# Side-chain swaps in a minibinder against phosphopantetheine adenylyltransferase

The target was bacterial phosphopantetheine adenylyltransferase.

Target sequence: MIKRALYPGSFDPITLGHLDIARRASHLFDEVIIAVAYNEKKKALFNIEERVNLIKESLKERNMPKNVHVTSYTCLTIEFAKSLNVSSIIRGLRVISDFEFEFQMALTNRRMDPRIETVFLMTHEDYSYISSTIIKEIASLNGNVTPWVTDVVKNALNEKLLGREGKK

Starting minibinder: MVEEMKKELKEELKDYDVSNFDFDDDSPVKIVIEDDYVAVKFGKLDDKEWKDVMKKVIKTYKKYMS

Modelled complex:
């Protein structure tokens, strides 16, 4: 039986912490699917197509294992996981994570489909205090985000800032 | 620090049947501890046991990652 894992998230944008989780998961599972969640009511810096493309390019830049794939979805995460016949949903945990929320979501998903379990991966200490939200804030203040993102993501962040500031 | 975290987690979870991460293993707790991260997978645990294991894992993780 193929052991397939779903790694859902907003990935706005993908970070080195997210890629670290995906790489570690690629050694635990036969396939890892990074899945960009659509949320029409959330103000994202990058649209869905941009986020998927940034992930694909970041996978190439970092020479990620070939068993790591990218997609997007609009339904409930548990329904998407079921449709892909995945065995596990991956959640990355950091020191700043909302553990009560993560517990509630994992228990809810388990009750909705007990065949699909949640696997928690705790991030490397270098990434334990960093999020896409913090990275976007740093970039918007002209801070250097190189320690936390790929070059393609860094360039995309700069382009978004220049587009707002440097429209001609 | 990773070795100390691994030792502490093993002691904290000694009352549970903990195994290496293996999808075909039906152990109630499955933990992979690598050089700089911890992965935890839960098998056949009731909700109370599940919460107990997660609290212990998170407490230990925060201790060594701070």
């Amino acid at each position: 039986m193929i052991k397939r894992a779903l790694y859902p998230g907003s990935f706005d944008p993908i970070t080195l912490g997210h890629l670290d989780i995906a790489r570690r998961a690629s050694h635990l599972f036969d396939e890892v699917i990074i899945a960009v969640a659509y949320n029409e009511k959330k103000k994202a810096l990058f649209n869905i197509e941009e986020r998927v493309n940034l992930i694909k390019e970041s996978l190439k830049e970092r020479n990620m294992p070939k068993n790591v794939h990218v997609t997007s979805y609009t339904c409930l995460t548990i329904e998407f996981a079921k449709s892909l016949n995945v065995s596990s949903i991956i959640r990355g945990l950091r020191v700043i994570s909302d553990f009560e929320f993560e517990f509630q979501m994992a228990l809810t998903n388990r009750r909705m489909d007990p065949r699909i379990e949640t696997v928690f991966l705790m991030t490397h200490e270098d990434y334990s205090y960093i999020s896409s939200t913090i990275i976007k804030e740093i970039a918007s203040l002209n801070g250097n985000v190189t320690p936390w993102v790929t070059d393609v993501v860094k360039n995309a962040l700069n382009e978004k800032l220049l587009g707002r500031e440097g429209k001609k | 620090m990773v070795e100390e975290m691994k030792k502490e987690l093993k002691e904290e979870l000694k009352d549970y049947d903990v195994s290496n991460f293996d999808f075909d293993d039906d152990s109630p707790v499955k933990i992979v501890i690598e050089d700089d991260y911890v992965a935890v997978k839960f098998g056949k645990l009731d909700d109370k046991e599940w919460k107990d294991v997660m609290k212990k894992v998170i407490k230990t993780y925060k201790k060594y990652m701070s």

All structures and binding effects described here were predicted by computation, and none was measured.

1. Phe23Leu, in a binder loop, and Trp50Tyr, in helix 2, were together predicted to boost binding. Phe23 had rested against target Lys3 and Ser87, whereas leucine only grazed Lys3. Tyr50 kept the tryptophan's contacts with target Phe103, Leu107 and Phe120 and exchanged Ala106 for Arg110. A smaller ring with a polar tip may suit this border between hydrophobic and charged surface, although neither swap was tested alone. Both were carried forward.

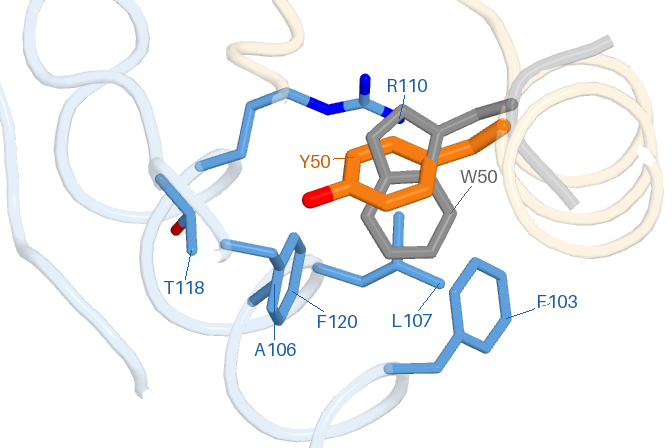
Trp50Tyr near target Phe103, Leu107, Arg110 and Phe120, with the old side chain in gray, the new one in orange and target residues in blue. Dashes in these pictures mark polar contacts in a single prediction; the text goes by what most predictions agree on, which may be fewer bonds.

2. Lys41Arg, in strand 3, made the modelled interaction weaker than that of the best design so far. Like lysine, arginine lay against target Glu117 and Val119 and formed a salt bridge with Glu117, so the local contacts did not explain the result. Farther away, binder Asp36 lost its backbone hydrogen bond to target His124. Lys41 was retained.

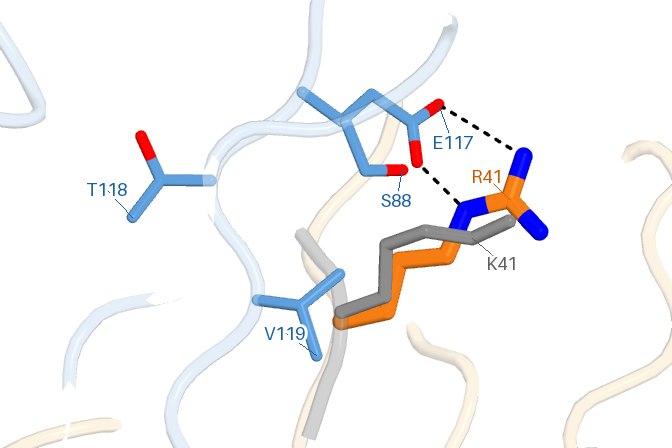
Lys41Arg beside target Glu117 and Val119.

3. Tyr37Glu, in strand 3, was predicted to be damaging. Tyrosine had touched both Arg24 and Leu121 of the target. Glutamate formed a salt bridge with Arg24 but gave up Leu121, and the backbone bond from binder Asp36 to target His124 disappeared. The new charge pair apparently could not replace the ring's broad packing, and the swap was dropped.

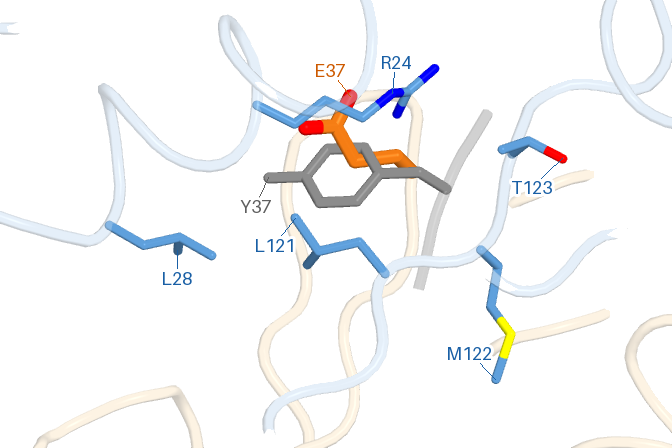
Tyr37Glu with target Arg24, Leu28 and Leu121.

4. Combining Tyr37Met in strand 3 with Ile58Ala in helix 2 was predicted to diminish binding. Methionine still reached target Arg24 and Leu121, and alanine still touched target Phe99, but binder Val38 no longer packed against target Met122. Both swaps reduced side-chain bulk, which may have loosened the fit. Their effects could not be separated, and neither was kept.

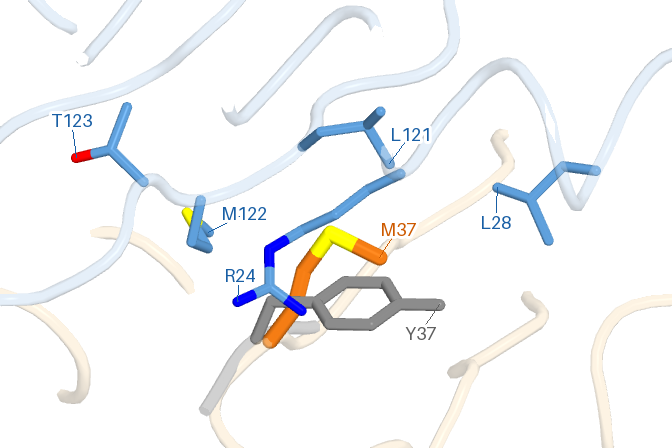
Tyr37Met near target Arg24, Leu121 and Met122.

5. With Lys62Arg, in helix 2, the modelled interaction became weaker. Lysine had only brushed target Val95, while arginine settled against target Phe99. This apparently closer contact offered no explanation for the decline. The best design so far kept its lysine.

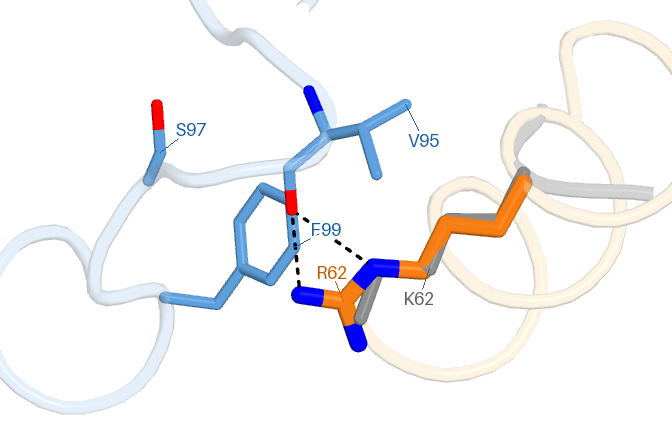
Lys62Arg near target Val95, Ser97 and Phe99, with the old binder superimposed on the new pose.

6. Val32Leu, in strand 2, was predicted to be tolerated, leaving binding about the same. Valine had packed against target Leu28, which the longer leucine scarcely touched, and binder Ala39 and Met65 lost contact with target Leu121 and His124, respectively. Either aliphatic residue seemed acceptable here, but the swap brought no advantage and was not adopted.

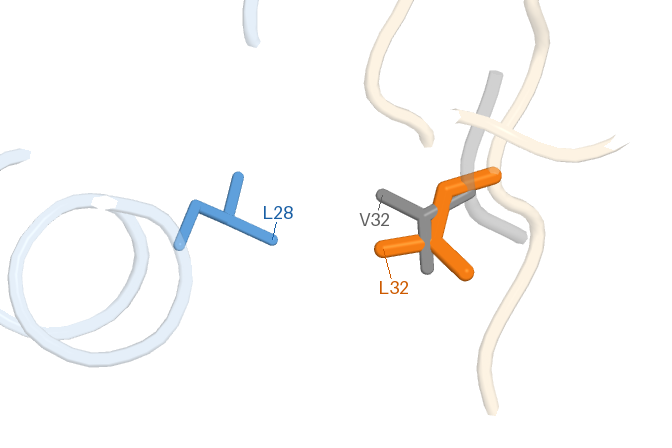
Val32Leu beside target Leu28.

7. Asp47Leu, in helix 2, was predicted to diminish binding. Aspartate had lain against target Leu107 while forming salt bridges with target Arg110 and Arg111. The mutant could not be placed reliably on the target, so its contacts were unknown. Removing a negative charge beside these arginines was a plausible cause, and Asp47 stayed.

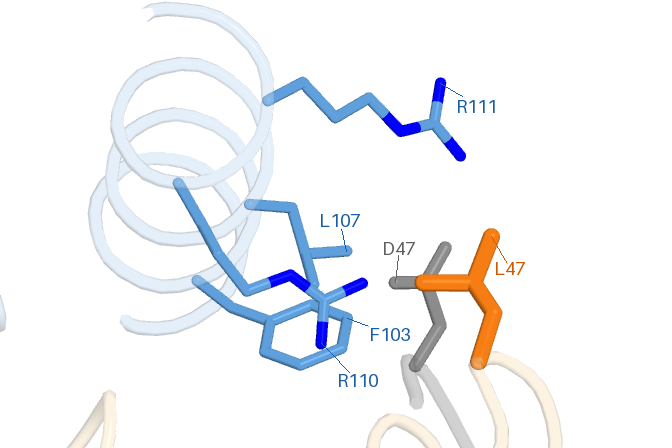
Asp47Leu with target Leu107, Arg110 and Arg111.

8. The strand 3 swap Tyr37Leu weakened the modelled interaction. Where tyrosine had spanned target Arg24 and Leu121, leucine found no consistent partner. The neighbouring binder Asp36 also lost its salt bridge to target Arg24 and its backbone bond to target His124, and contacts gained elsewhere evidently did not compensate. Hydrophobicity alone seemed insufficient at this position, so the tyrosine was kept.

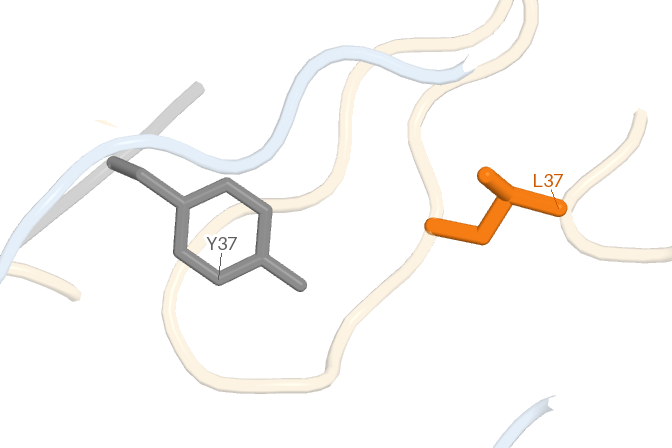
Tyr37Leu with the old binder superimposed on the new pose and no target residue near enough to be drawn.

9. Ala39Ile, in strand 3, was predicted to be damaging. Isoleucine preserved alanine's contact with target Leu121 and added target Leu28. However, binder Phe21 and Lys41 both came away from target Val119, and binder Asp36 lost its backbone bond to target His124. The larger, branched side chain may have propped the surrounding surfaces apart. Alanine was retained.

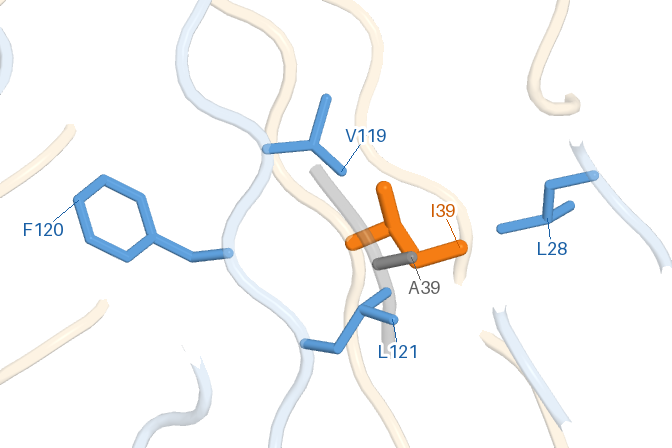
Ala39Ile among target Leu28, Val119 and Leu121.

10. Asp36Pro, in the loop before strand 3, gave a weaker modelled interaction. Aspartate had made a salt bridge with target Arg24 and a backbone hydrogen bond with target His124, whereas proline merely rested against those residues. Proline has neither a charge nor a backbone amide hydrogen, which probably suited this polar site poorly. The swap was discarded.

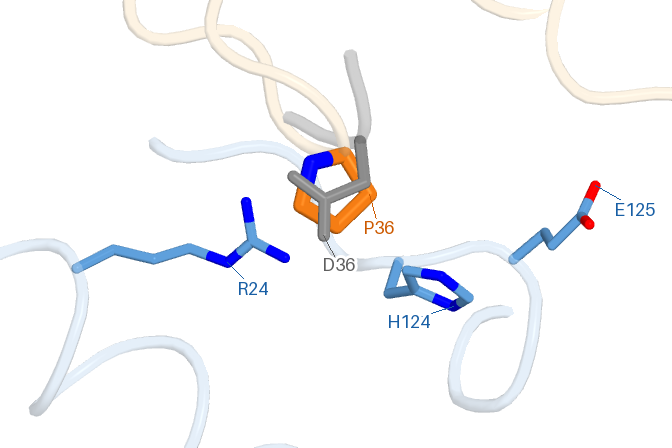
Asp36Pro near target Arg24, His124 and Glu125.

11. Met54Ser, in helix 2, was predicted to diminish binding. Methionine had reached target Phe120, while serine touched target Phe103 instead, and binder Tyr37 and Ala39 both lost contact with target Leu121. A short polar side chain probably filled this aromatic patch less well than a long nonpolar one. Met54 remained in place.

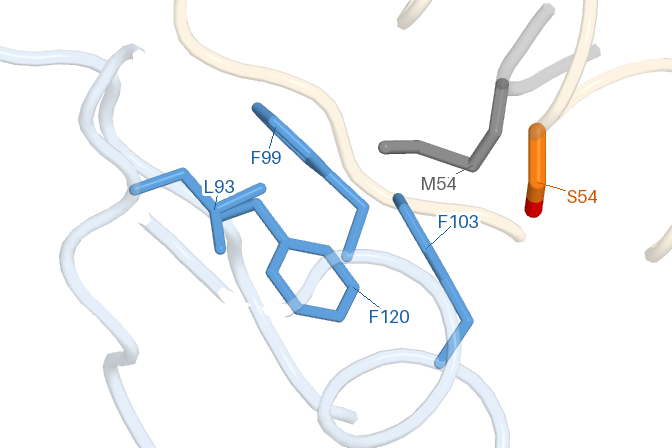
Met54Ser with target Phe99, Phe103 and Phe120.

12. Leu45Tyr, in the loop after strand 3, and Tyr61Leu, in helix 2, together made the modelled interaction much weaker. The backbone of Leu45 had hydrogen-bonded to target Arg110. Tyr61 had leaned on target Met122 and bonded to the backbone of target Thr123, which a leucine side chain cannot do. No dependable arrangement of the mutant complex emerged, and the loss could not be assigned to either swap. Both were dropped.

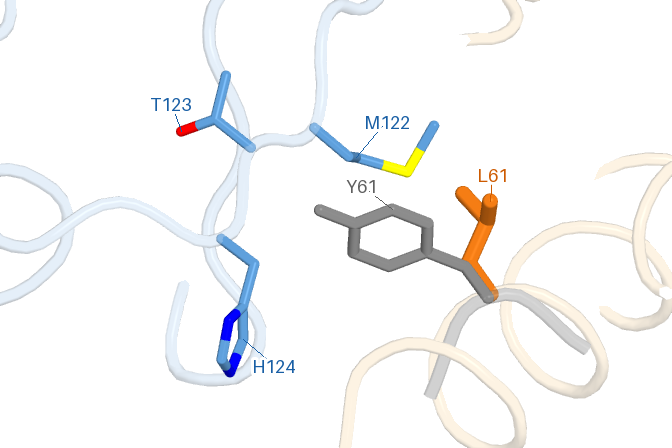
Tyr61Leu near target Met122, Thr123 and His124, with the mutant superimposed on the earlier design's pose.

13. Asp47Trp, in helix 2, was predicted to be damaging. A bulky neutral ring replaced the carboxylate that had paired with target Arg110 and Arg111, and the mutant's position on the target was uncertain. As with leucine, added hydrophobic surface near target Leu107 seemed a poor substitute for charge. Aspartate was again kept.

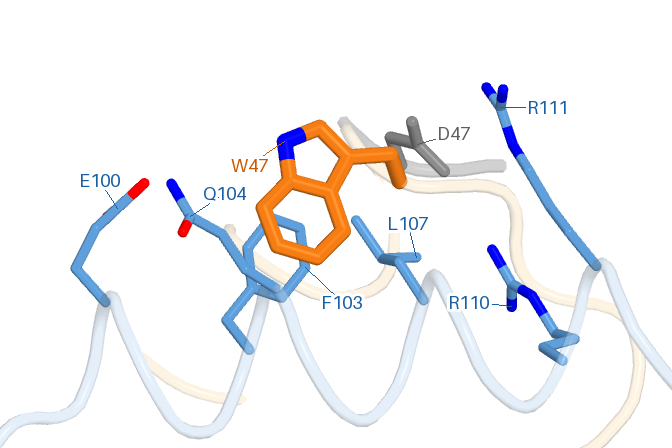
Asp47Trp near target Leu107, Arg110 and Arg111, with the mutant overlaid on the earlier design's pose.

14. Phe42Val, in strand 3, was predicted to boost binding greatly. Phenylalanine had packed against target Phe120; valine gave up that contact, and its backbone hydrogen-bonded to target Arg110. In helix 2, binder Lys55 gained a salt bridge with target Glu100, and binder Ile58 reached target Met122. Removing the large ring may have let the strand and helix seat more favorably. This mutant became the best design so far.

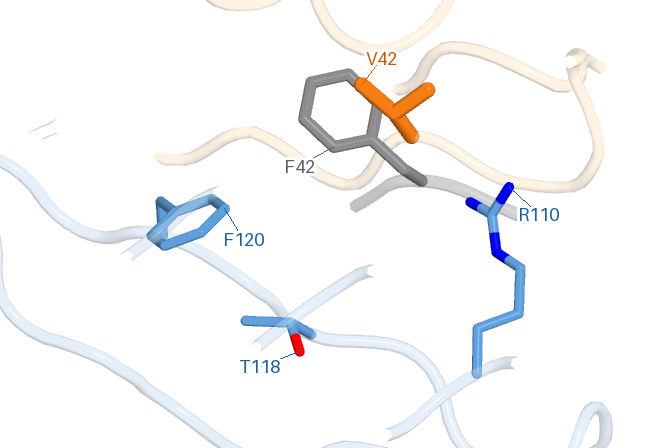
Phe42Val with target Arg110, Thr118 and Phe120.

15. Met65Lys, at the end of helix 2, weakened the modelled interaction relative to the Val42 design. Methionine had only skimmed target His124 and Glu125, while lysine lay against target Val95. Elsewhere, binder Leu23 lost target Lys3 and Phe29, and binder Asp24 lost its salt bridge to that lysine. These losses may have outweighed a salt bridge gained between binder Lys41 and target Glu117. The swap was not kept.

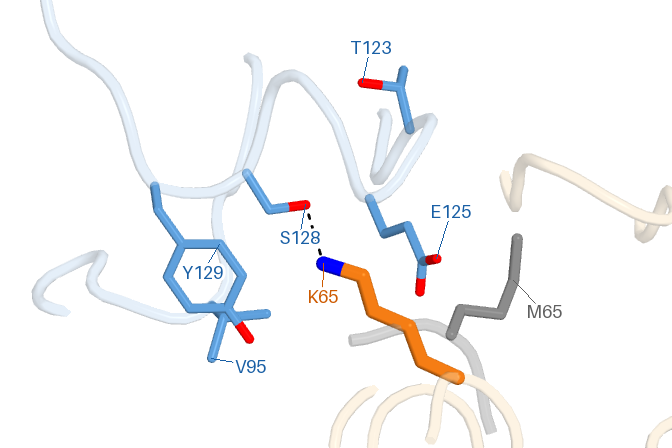
Met65Lys near target Val95, Glu125 and Tyr129.

16. Val40Ile, in strand 3, was predicted to be severely damaging. Both residues made the same backbone hydrogen bond with target Phe120. Binder Lys55 lost its salt bridge to target Glu100, but binder Lys41 and Asp47 gained bridges to target Glu117 and Arg110, respectively. Crowding by the extra carbon was possible, although the contacts did not account for so large an effect. Val40 was retained.

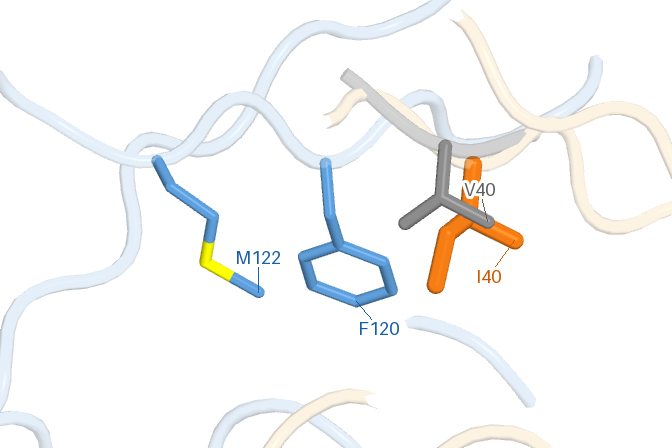
Val40Ile beside target Phe120 and Met122.

17. The loop swap Asp36Met made the modelled interaction far weaker. Aspartate had paired with target Arg24 and had both touched target His124 and bonded to its backbone. The mutant's placement was too uncertain to assign new contacts. Since methionine, unlike proline, keeps its backbone amide hydrogen, the two results suggested that the short acidic side chain itself mattered. Asp36 stayed.

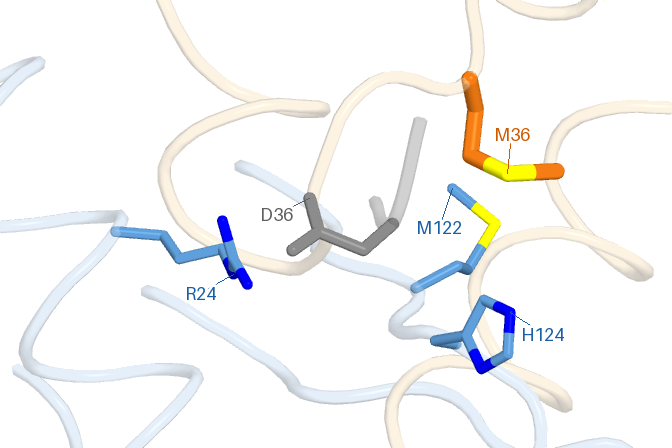
Asp36Met near target Arg24 and His124, with the mutant superimposed on the earlier design's pose.

18. Asp47Gln, in helix 2, was predicted to diminish binding sharply. In the best design so far, aspartate touched target Leu107 and formed a salt bridge with target Arg111; the mutant yielded no trustworthy binding geometry. Glutamine is polar but neutral, which supported the inference that this site favored a negative charge. The swap was rejected.

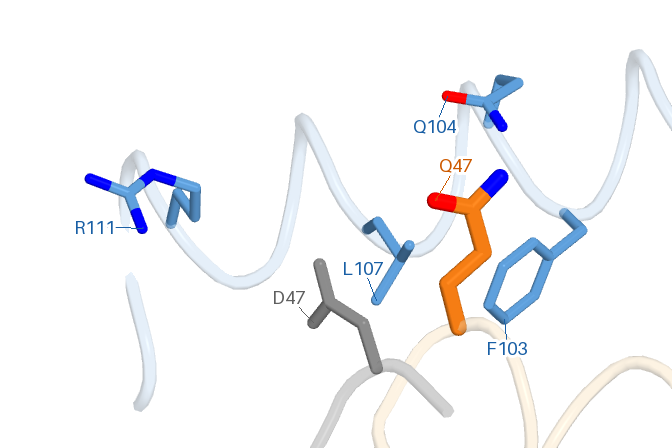
Asp47Gln with target Gln104, Leu107 and Arg111.

19. Val38Met, in strand 3, was predicted to be advantageous. Methionine kept valine's backbone hydrogen bond and packing with target Met122. Nearby, binder Val40 gained packing against target Phe120 and Met122, and binder Asp36 reached target Tyr127. The longer, flexible side chain may have helped the strand settle, offsetting the contacts lost between binder Lys55 and target Glu100 and between binder Ile58 and target Met122. The swap was carried forward.

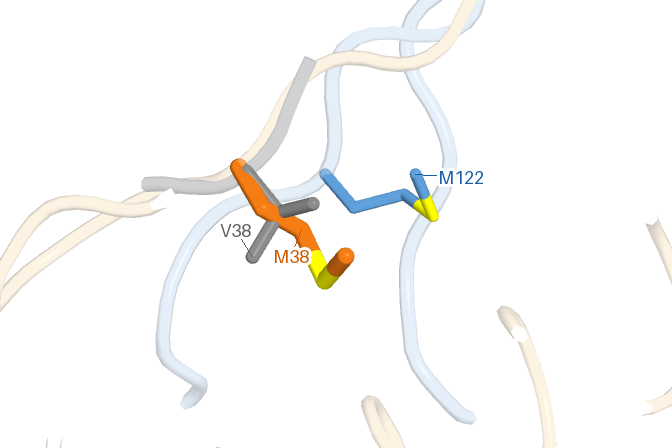
Val38Met beside target Met122.

The best design overall carried Phe23Leu, Val38Met, Phe42Val and Trp50Tyr. Its interface was modelled with confidence, and its predicted interaction was far stronger than that of the starting design.

Final sequence: MVEEMKKELKEELKDYDVSNFDLDDDSPVKIVIEDDYMAVKVGKLDDKEYKDVMKKVIKTYKKYMS

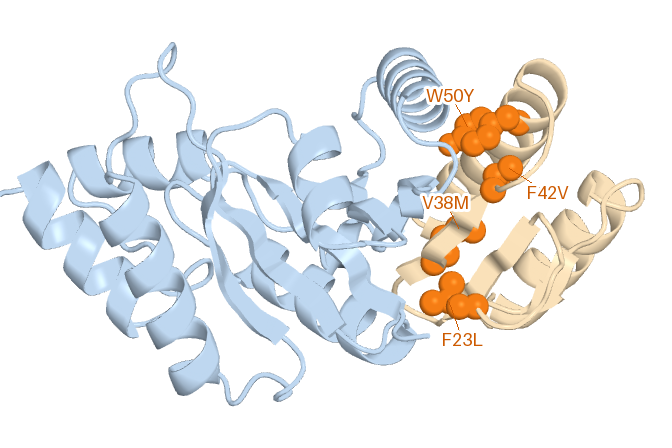
The final complex, with the target in pale blue, the binder in pale orange and side chains that differ from the start as orange spheres.

Overall, the predictions favored a binder whose strand 3 paired with the target backbone, through positions 38 and 40 bonding to target Met122 and Phe120. Side-chain size mattered along this strand: methionine was preferred at 38, while the smaller Ala39, Val40 and Val42 outperformed the bulkier alternatives. Tyr37, spanning target Arg24 and Leu121, fared better than glutamate or leucine, and Lys41 better than arginine.

The models also favored aspartate at binder position 36, facing target Arg24, and at 47, near target Arg110 and Arg111, although Asp47 showed only packing against target Leu107 in the final complex. In helix 2, the favored design covered the target's Phe99, Phe103, Leu107, Phe120 and Met122 with Tyr50, Met54, Ile58 and Tyr61, of which only Met54 was tested alone. The predictions argued against neutralizing either aspartate, enlarging positions 39 or 40, placing a small polar residue at 54, or accepting a new local contact at the expense of the surrounding interface.